Shaping a nanobody against Thena_0803

A phenylalanine sits on a helix near the C-terminus of Thena_0803, a bacterial UPF0235 protein, with its ring in a hydrophobic patch beside the protein's first strand. This was the surface on which the starting nanobody lay. All structures and effects on binding described here came from a predictive model, with no laboratory testing.

Target sequence: MDYKIELKVTPNAKKESIEIKDGKIYCKVSAPPEDGKANRRVIELISEFFDCKRKDVEIFSGEKSKNKILLIKSENIFKKIKGWEQ

Starting nanobody: QVQLVESGGGLVQAGGSLKVSCAASGRTVSDYDMAWFRQAPGKEREFVSGILWGRLEAYADSVKGRFTISRDNTKNTVSLQMDSLKPEDTAVYYCAATGLDLDDPLVPESWKYWGQGTQVTVSS

Modelled complex:
Amino acid sequence: MDYKIELKVTPNAKKESIEIKDGKIYCKVSAPPEDGKANRRVIELISEFFDCKRKDVEIFSGEKSKNKILLIKSENIFKKIKGWEQ
Amino acid sequence: QVQLVESGGGLVQAGGSLKVSCAASGRTVSDYDMAWFRQAPGKEREFVSGILWGRLEAYADSVKGRFTISRDNTKNTVSLQMDSLKPEDTAVYYCAATGLDLDDPLVPESWKYWGQGTQVTVSS
């Protein structure tokens, strides 16, 4: 399954976090926005959150924007999220 | 309660394109998870694409890169643009909707409301 998910990135955050609200991901990273550092850290956090490989998470659009679309390759992300919430 | 009506099915040659649409009534499409399933003769109904959690797009591996799902809140419709069609895409295409507590989008039993289906036939 391929999933396209809207993402908002906050770089230079004091505390890293991932929140999902209304089908959109809000990701705070401590990495700076320059030289792809924030983007690379976002991919690391998202892959850990969905329990998938980093190569299965990519920025589909908005590479230089705080508002991005991620492409995630996974069998079923809903089973992973639901199990986590319990 | 929501009622769903599919349209836009037809006969198309392989490599061609077709757009199917799902009109909802009774409730706003933005209040539901929405999906397209398809069923070929002698096969089980399978997930094709969906708009989940109000905006997340999901695509089955068999259709990724060829199909695009979209929503029009003004017309209260969900549409599936199907490009580079293949004979194996031949099926009845069903629109489905369910509430906000979707457990497994791939399983037809997770979906509460269904349309009547529209036939898509792809000739070689």
């Amino acid at each position: 399954m391929d999933y396209k998910i809207e993402l908002k990135v906050t770089p230079n955050a004091k505390k890293e976090s991932i929140e999902i609200k209304d089908g959109k991901i809000y990701c705070k990273v401590s990495a700076p926005p320059e030289d792809g550092k924030a983007n690379r850290r976002v991919i690391e956090l998202i892959s850990e959150f969905f329990d998938c490989k980093r190569k299965d998470v990519e920025i589909f659009s908005g590479e230089k924007s705080k508002n991005k679309i991620l492409l995630i390759k996974s069998e079923n992300i809903f089973k992973k999220i639901k199990g986590w919430e319990q | 309660q929501v009622q769903l009506v599919e349209s836009g099915g037809g006969l198309v040659q392989a490599g061609g394109s077709l757009k199917v649409s799902c009109a909802a009534s009774g409730r706003t499409v933005s209040d539901y998870d929405m999906a397209w399933f398809r069923q070929a003769p002698g096969k089980e109904r399978e997930f094709v694409s969906g708009i989940l959690w109000g905006r997340l797009e999901a695509y089955a591996d068999s259709v990724k890169g060829r199909f695009t799902i979209s929503r029009d809140n003004t017309k209260n419709t969900v549409s599936l643009q199907m490009d580079s069609l293949k004979p194996e895409d031949t099926a009845v295409y069903y629109c489905a909707a369910t509430g906000l507590d979707l457990d497994d989008p791939l399983v037809p039993e997770s979906w509460k409301y269904w349309g009547q289906g529209t036939q898509v036939t792809v000739s070689s």

Residues are numbered sequentially along each chain, without an antibody numbering scheme. At the start, the binder's Glu57 and Tyr59, in CDR2, made backbone hydrogen bonds to the target's Lys4 and Asp2. The binder's Leu52, Trp53 and Pro105 rested on target Phe78, while its Phe47 and Leu106 covered target Met1. Every mutation below was made in the binder, and each step was compared with the best design so far.

The first step combined Arg55 to Thr and Leu56 to Phe in CDR2 with Leu106 to Phe in CDR3, and was expected to weaken the complex greatly. Arg55 had formed a salt bridge with target Glu6, Leu56 had touched target Ile5, and Leu106 had lain against target Met1. The variant could not be placed reliably on the target, so no single cause stood out. The starting design was kept.

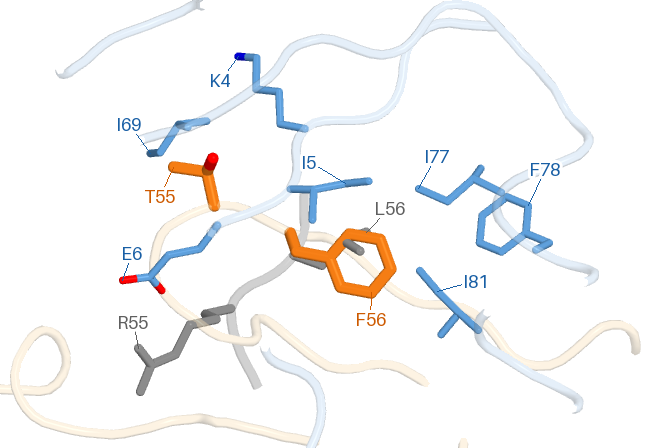
Leu56 to Phe and Arg55 to Thr near target Lys4, Ile5 and Glu6, with old side chains gray, new ones orange and target residues blue. The close-ups each come from a single predicted structure, whose polar contacts are dashed; some don't hold up in repeat predictions, and the text doesn't count them.

Next came Asp103 to Thr in CDR3, which was predicted to help binding. The aspartate had only grazed target Phe78, and the threonine only grazed target Lys82. Elsewhere, the binder's Arg55 stopped packing against target Glu6. Such faint changes did not explain the gain, but Thr103 was carried forward.

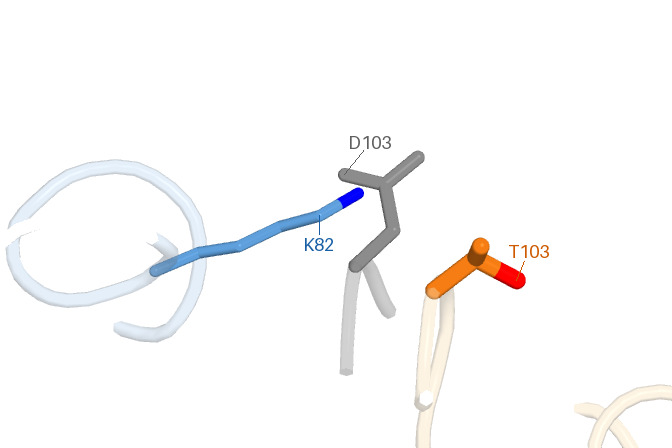
Asp103 to Thr beside target Lys82.

When Arg55 to Trp, Leu56 to Gly and Tyr59 to Arg were built into CDR2, the modelled binder became a far looser partner. Tryptophan could not reproduce Arg55's salt bridge to target Glu6, and glycine had no side chain to offer target Ile5. Tyr59 had bonded to target Asp2 through its backbone. With no dependable pose to inspect, the cause stayed uncertain, and all three were dropped.

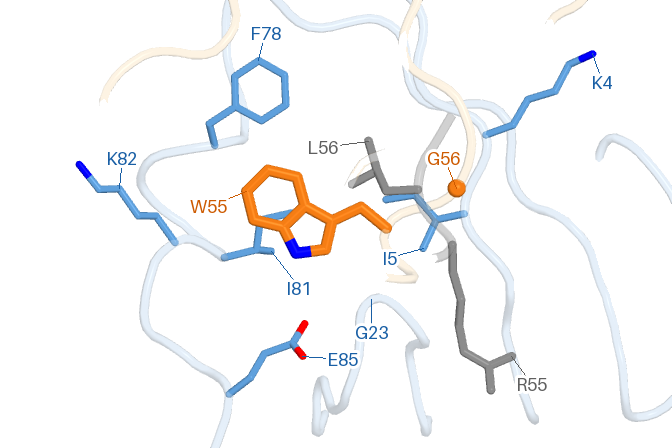
Arg55 to Trp and Leu56 to Gly, overlaid on the earlier pose, near target Lys4, Ile5 and Gly23.

With Trp53 to Phe, Arg55 to Ile and Glu57 to Gln, all in CDR2, the binder was predicted to hold the target much more firmly. Arg55 had paired with target Glu6 but also lay near the like charge of target Lys24. Ile55 instead settled among the target's Ile20, Gly23, Ile25 and Ile81. Phe53 kept the tryptophan's contacts with target Phe78, Ile81 and Lys82 and added Glu85, while Gln57 kept the backbone bond to target Lys4 and also packed against it.

The binder's unchanged Leu56 moved from target Ile5 to Tyr3, Ile77 and Phe78. Burying hydrophobic surface may have been worth more than an exposed salt bridge, though no mutation could be credited alone. All three were kept.

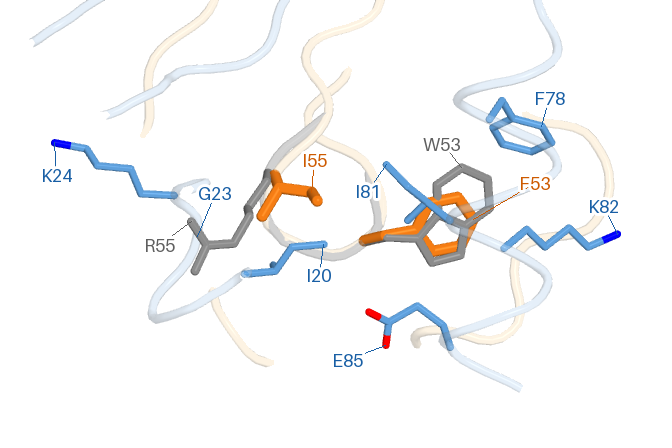
Arg55 to Ile and Trp53 to Phe, with the old binder overlaid on the new pose, among target Ile20, Gly23, Phe78 and Ile81.

The Leu56 to Met variant showed much poorer predicted binding. Leucine had fitted against the target's Tyr3, Ile77, Phe78 and Ile81. Methionine kept Tyr3 but traded the others for Ile5, Phe50 and Trp84. Its neighbours slipped too: Phe53 lost target Phe78 and Lys82, and Ile55 lost target Ile81. Both side chains are hydrophobic, so shape probably mattered, with the longer, unbranched one unsettling the loop. Leu56 stayed.

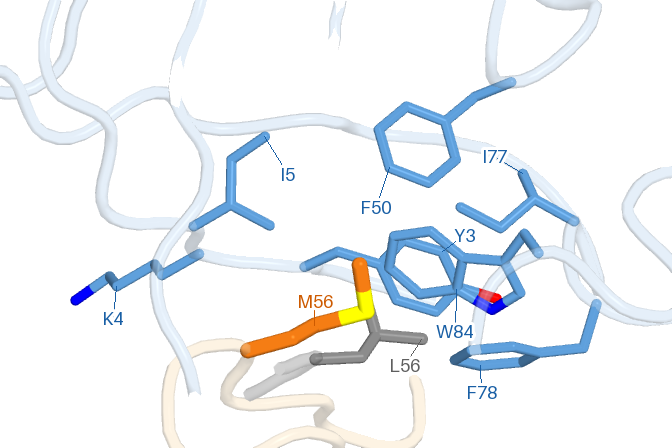
Leu56 to Met among target Tyr3, Ile5, Phe50, Ile77, Phe78 and Trp84.

Leu52 to Glu and Phe53 to Trp in CDR2, together with Leu102 to Ile in CDR3, were expected to weaken the complex severely. Leu52 and Phe53 had both leaned on target Phe78, whereas Leu102 had hardly reached target Lys82. A carboxylate is a poor match for a hydrophobic ring, but the pose was too uncertain to test that explanation. The set was discarded.

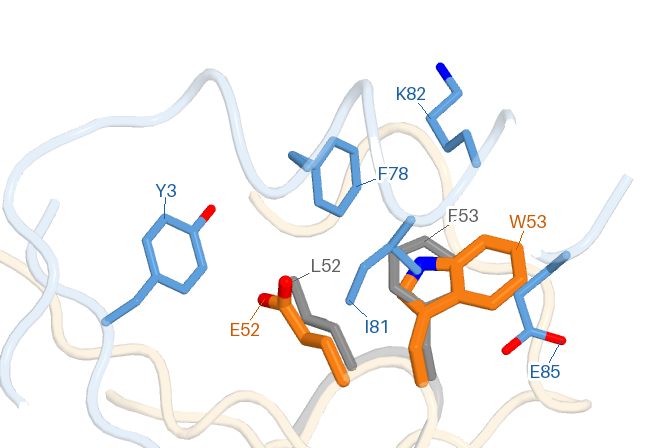
Phe53 to Trp and Leu52 to Glu near target Phe78, Ile81 and Lys82.

The next step took Gln57 to Glu, Leu102 to Asp and Leu106 to Val, and was predicted to hurt binding. Glu57 met target Lys4 just as glutamine had, Val106 still touched target Met1, and position 102 merely shifted its light contact from target Lys82 to Gln86. The contacts offered no clear reason, although added negative charge may have been unwelcome near target Glu6 and Glu85. None was retained.

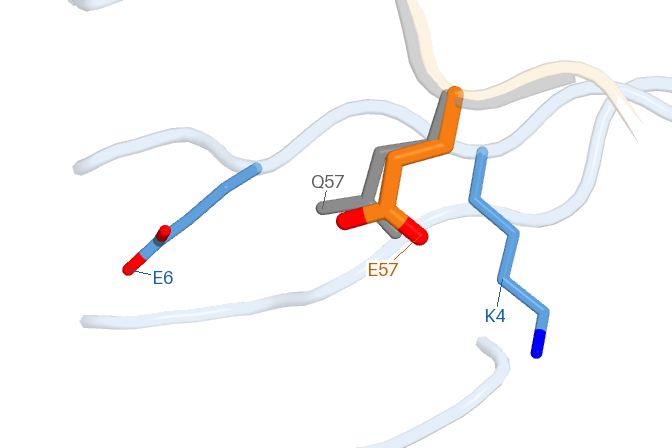
Gln57 to Glu beside target Lys4 and Glu6.

Once Phe53 to Leu and Tyr59 to Leu were introduced, the modelled binder was a much looser partner. Leu53 still touched target Phe78, Ile81 and Lys82 but no longer reached Glu85. Leu59 kept the backbone bond to target Asp2 but lost the packing on Lys4, and the binder's Lys64 stopped packing on Asp2. New contacts from the binder's Ala58 and Leu102 apparently did not compensate. One or both rings seemed to give coverage that leucine could not, and both stayed.

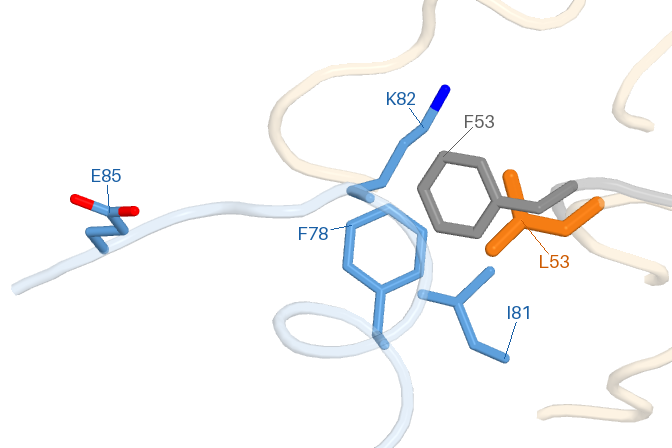
Phe53 to Leu near target Phe78, Ile81, Lys82 and Glu85.

With Leu56 to Gln, Leu102 to Pro and Leu106 to Ile, the binder was computed to hold the target far less firmly, and no convincing pose emerged. Glutamine put a polar amide where leucine had met target Ile77, Phe78 and Ile81, and proline may have strained CDR3. Either could have contributed, as could the change beside target Met1. All three were set aside.

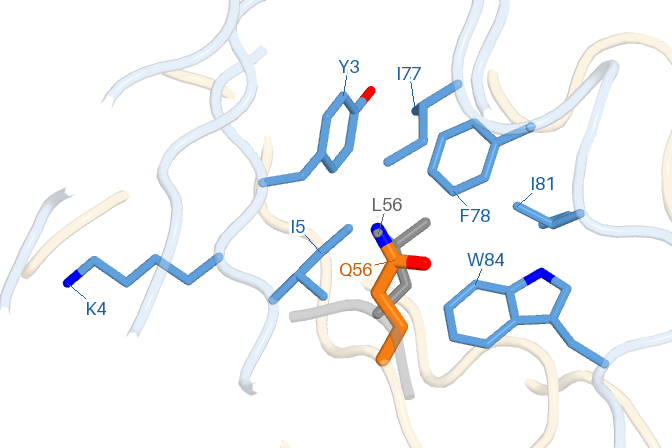
Leu56 to Gln near target Tyr3, Ile77, Phe78 and Ile81.

The variant carrying Leu56 to Trp, Ala58 to Leu and Tyr59 to Asn showed far poorer predicted binding. Leu56 and Ala58 had both packed on target Tyr3, and Tyr59 on target Lys4. Enlarging the first two might have crowded the backbone pairing with the target's strand, but the model gave no trustworthy placement. The best design so far was unchanged.

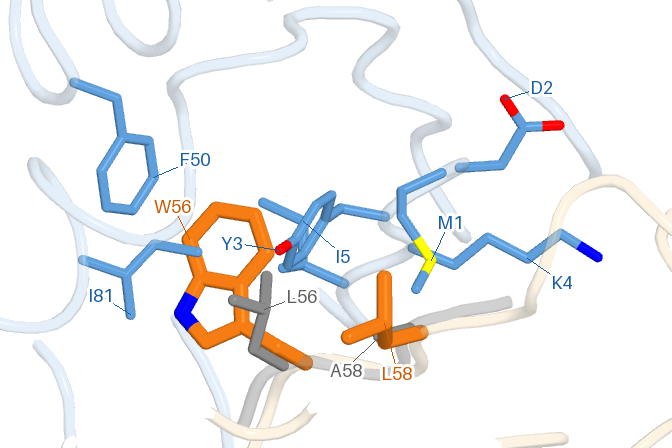
Leu56 to Trp and Ala58 to Leu near target Asp2, Tyr3, Lys4 and Ile5.

Phe53 to Tyr in CDR2 and Pro105 to Met in CDR3 were together expected to strengthen the complex. Tyr53 gave up target Phe78 and Lys82, kept Ile81 and Glu85, and reached Trp84. Met105 preserved the proline's contact with target Phe78 and extended to Met1. The binder's Leu100 also came against target Glu85, although its Asp33 now lay near that same negative charge. Broader coverage plausibly explained the gain, which could not be divided between the mutations. Both were carried forward.

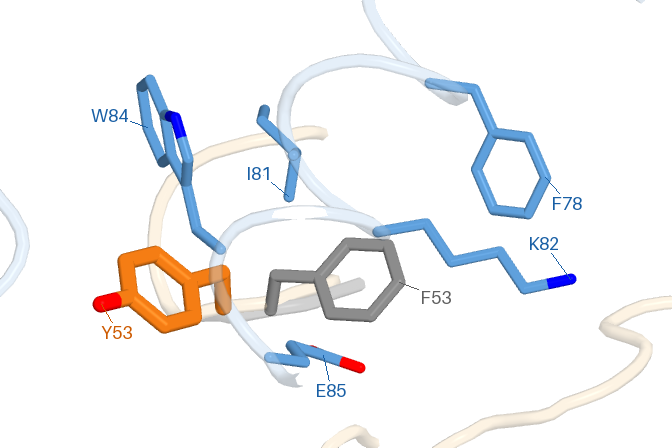
Phe53 to Tyr among target Phe78, Ile81, Lys82, Trp84 and Glu85.

Then came Ile55 to Tyr, which was predicted to hurt binding badly. Tyrosine kept all of isoleucine's partners and added target Ile5 and Phe50. However, the binder's Tyr53 lost target Trp84, and its Leu56 lost target Phe78. The larger ring appeared to gain its own contacts by displacing its neighbours, which showed why the whole loop needed checking after a mutation. Ile55 remained.

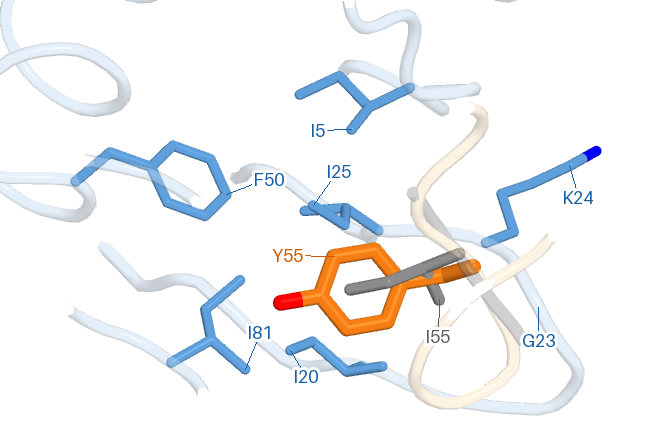
Ile55 to Tyr among target Ile5, Ile20, Gly23, Ile25, Phe50 and Ile81.

When Leu52 to His and Tyr59 to Ile went into CDR2, the predicted result was a much looser partner. His52 still touched target Phe78, and Ile59 still met target Asp2 and Lys4. The losses lay nearby: the binder's Gln57 no longer hydrogen bonded to target Glu6, and its Lys64 lost both packing and a salt bridge with target Asp2, though Ala58 gained target Met1. The fit along the strand may have shifted, and neither mutation was kept.

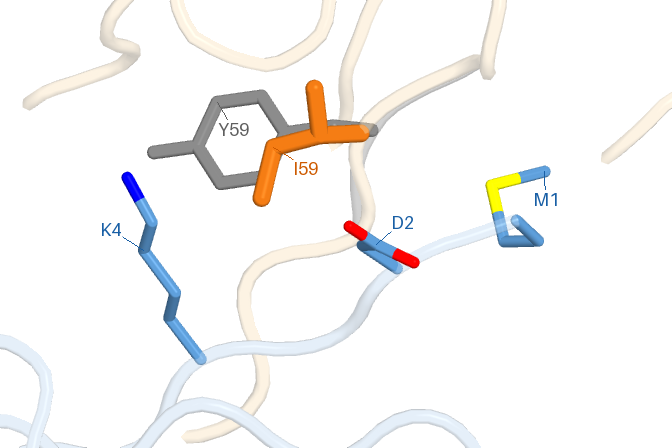
Tyr59 to Ile beside target Met1, Asp2 and Lys4.

With Gly54 to Asp, Leu56 to Tyr and Leu106 to Ile, the modelled binder held the target far more weakly and had no reliable pose. Gly54 had only brushed target Gly23, but glycine can permit turns that other residues resist. Tyrosine also brought a bulky ring into Leu56's hydrophobic niche, and position 106 changed shape beside target Met1. The effects could not be separated, and the set was dropped.

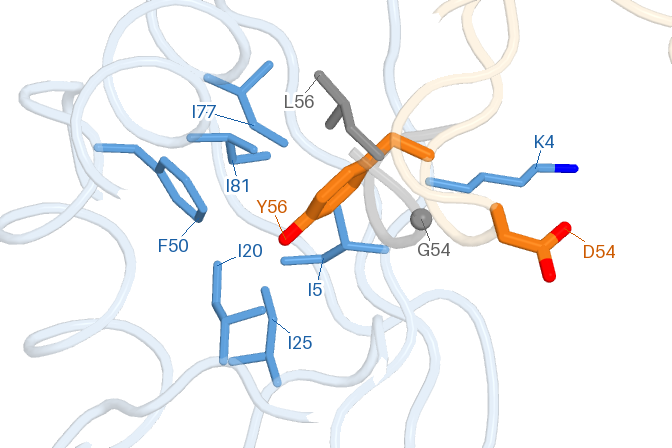
Leu56 to Tyr and Gly54 to Asp near target Ile5, Ile20, Ile25, Ile77 and Ile81.

The Asp33 to Glu variant, in CDR1, showed much poorer predicted binding. Aspartate had sat near the like charge of target Glu85, while glutamate made no lasting target contact. The binder's Leu100 lost Glu85, and its Tyr53 slid from target Trp84 back to Phe78 and Lys82, with Ile55 picking up Trp84. Asp33 may have helped position the neighbouring loops despite the apparent repulsion, and it was retained.

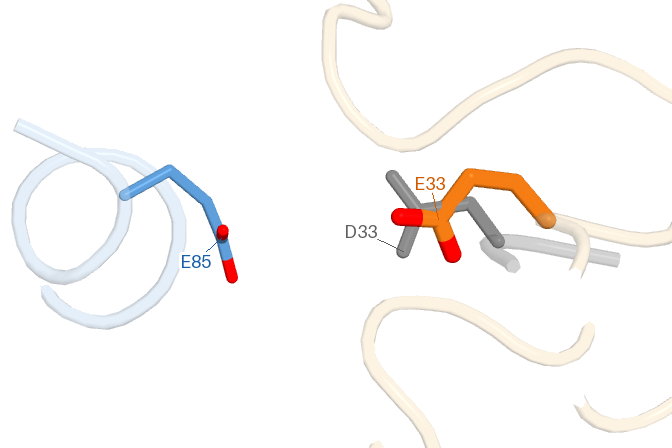
Asp33 to Glu near target Glu85.

Leu100 to His, in CDR3, was expected to weaken the complex. Both side chains packed on target Glu85. The binder's Asp33 no longer lay close to that residue, and its Ile55 gained target Trp84, so the contacts did not account for the decline. Leu100 was kept.

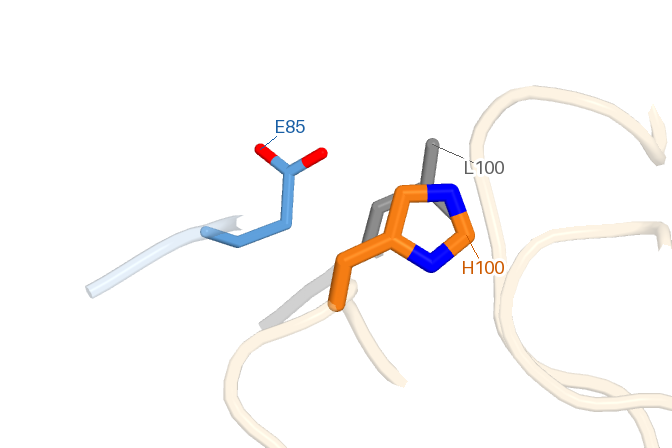
Leu100 to His beside target Glu85.

The best design overall came from the eleventh step and carried Trp53 to Tyr, Arg55 to Ile, Glu57 to Gln, Asp103 to Thr and Pro105 to Met. Its interface was modelled with confidence, and its predicted binding was far better than at the start.

Final nanobody: QVQLVESGGGLVQAGGSLKVSCAASGRTVSDYDMAWFRQAPGKEREFVSGILYGILQAYADSVKGRFTISRDNTKNTVSLQMDSLKPEDTAVYYCAATGLDLTDMLVPESWKYWGQGTQVTVSS

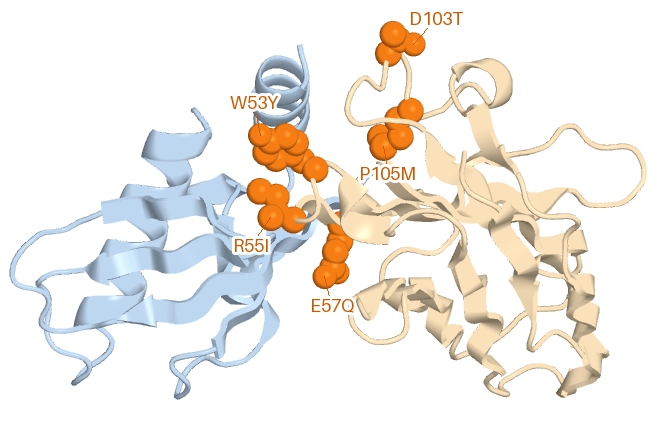
The whole final complex, with the target pale blue, the binder pale orange and side chains that differ from the start as orange spheres.

For this target, the predictions favored a closely fitted hydrophobic CDR2. That meant Ile55 among target Ile20, Gly23, Ile25 and Ile81, Leu56 against target Tyr3, Ile77, Phe78 and Ile81, and Leu52 on target Phe78. At binder position 53 they favored a single aromatic ring along the helix, with tyrosine reaching target Trp84. Along the target's first strand, they favored backbone bonds from Gln57 and Tyr59, a small Ala58, and framework Lys64 paired with target Asp2. At the rim, they favored Met105 and Leu106 over target Met1, Leu100 on target Glu85, Thr103 by target Lys82, and Asp33 left alone.

The clearest things to avoid, each tested singly, were methionine at 56, tyrosine at 55, glutamate at 33 and, less severely, histidine at 100. Every variant that replaced Leu52, Leu56 or Tyr59 also fared far worse in the model, though most carried other mutations. Overall, the predictions favored side chains that fitted this surface without dislodging their neighbours.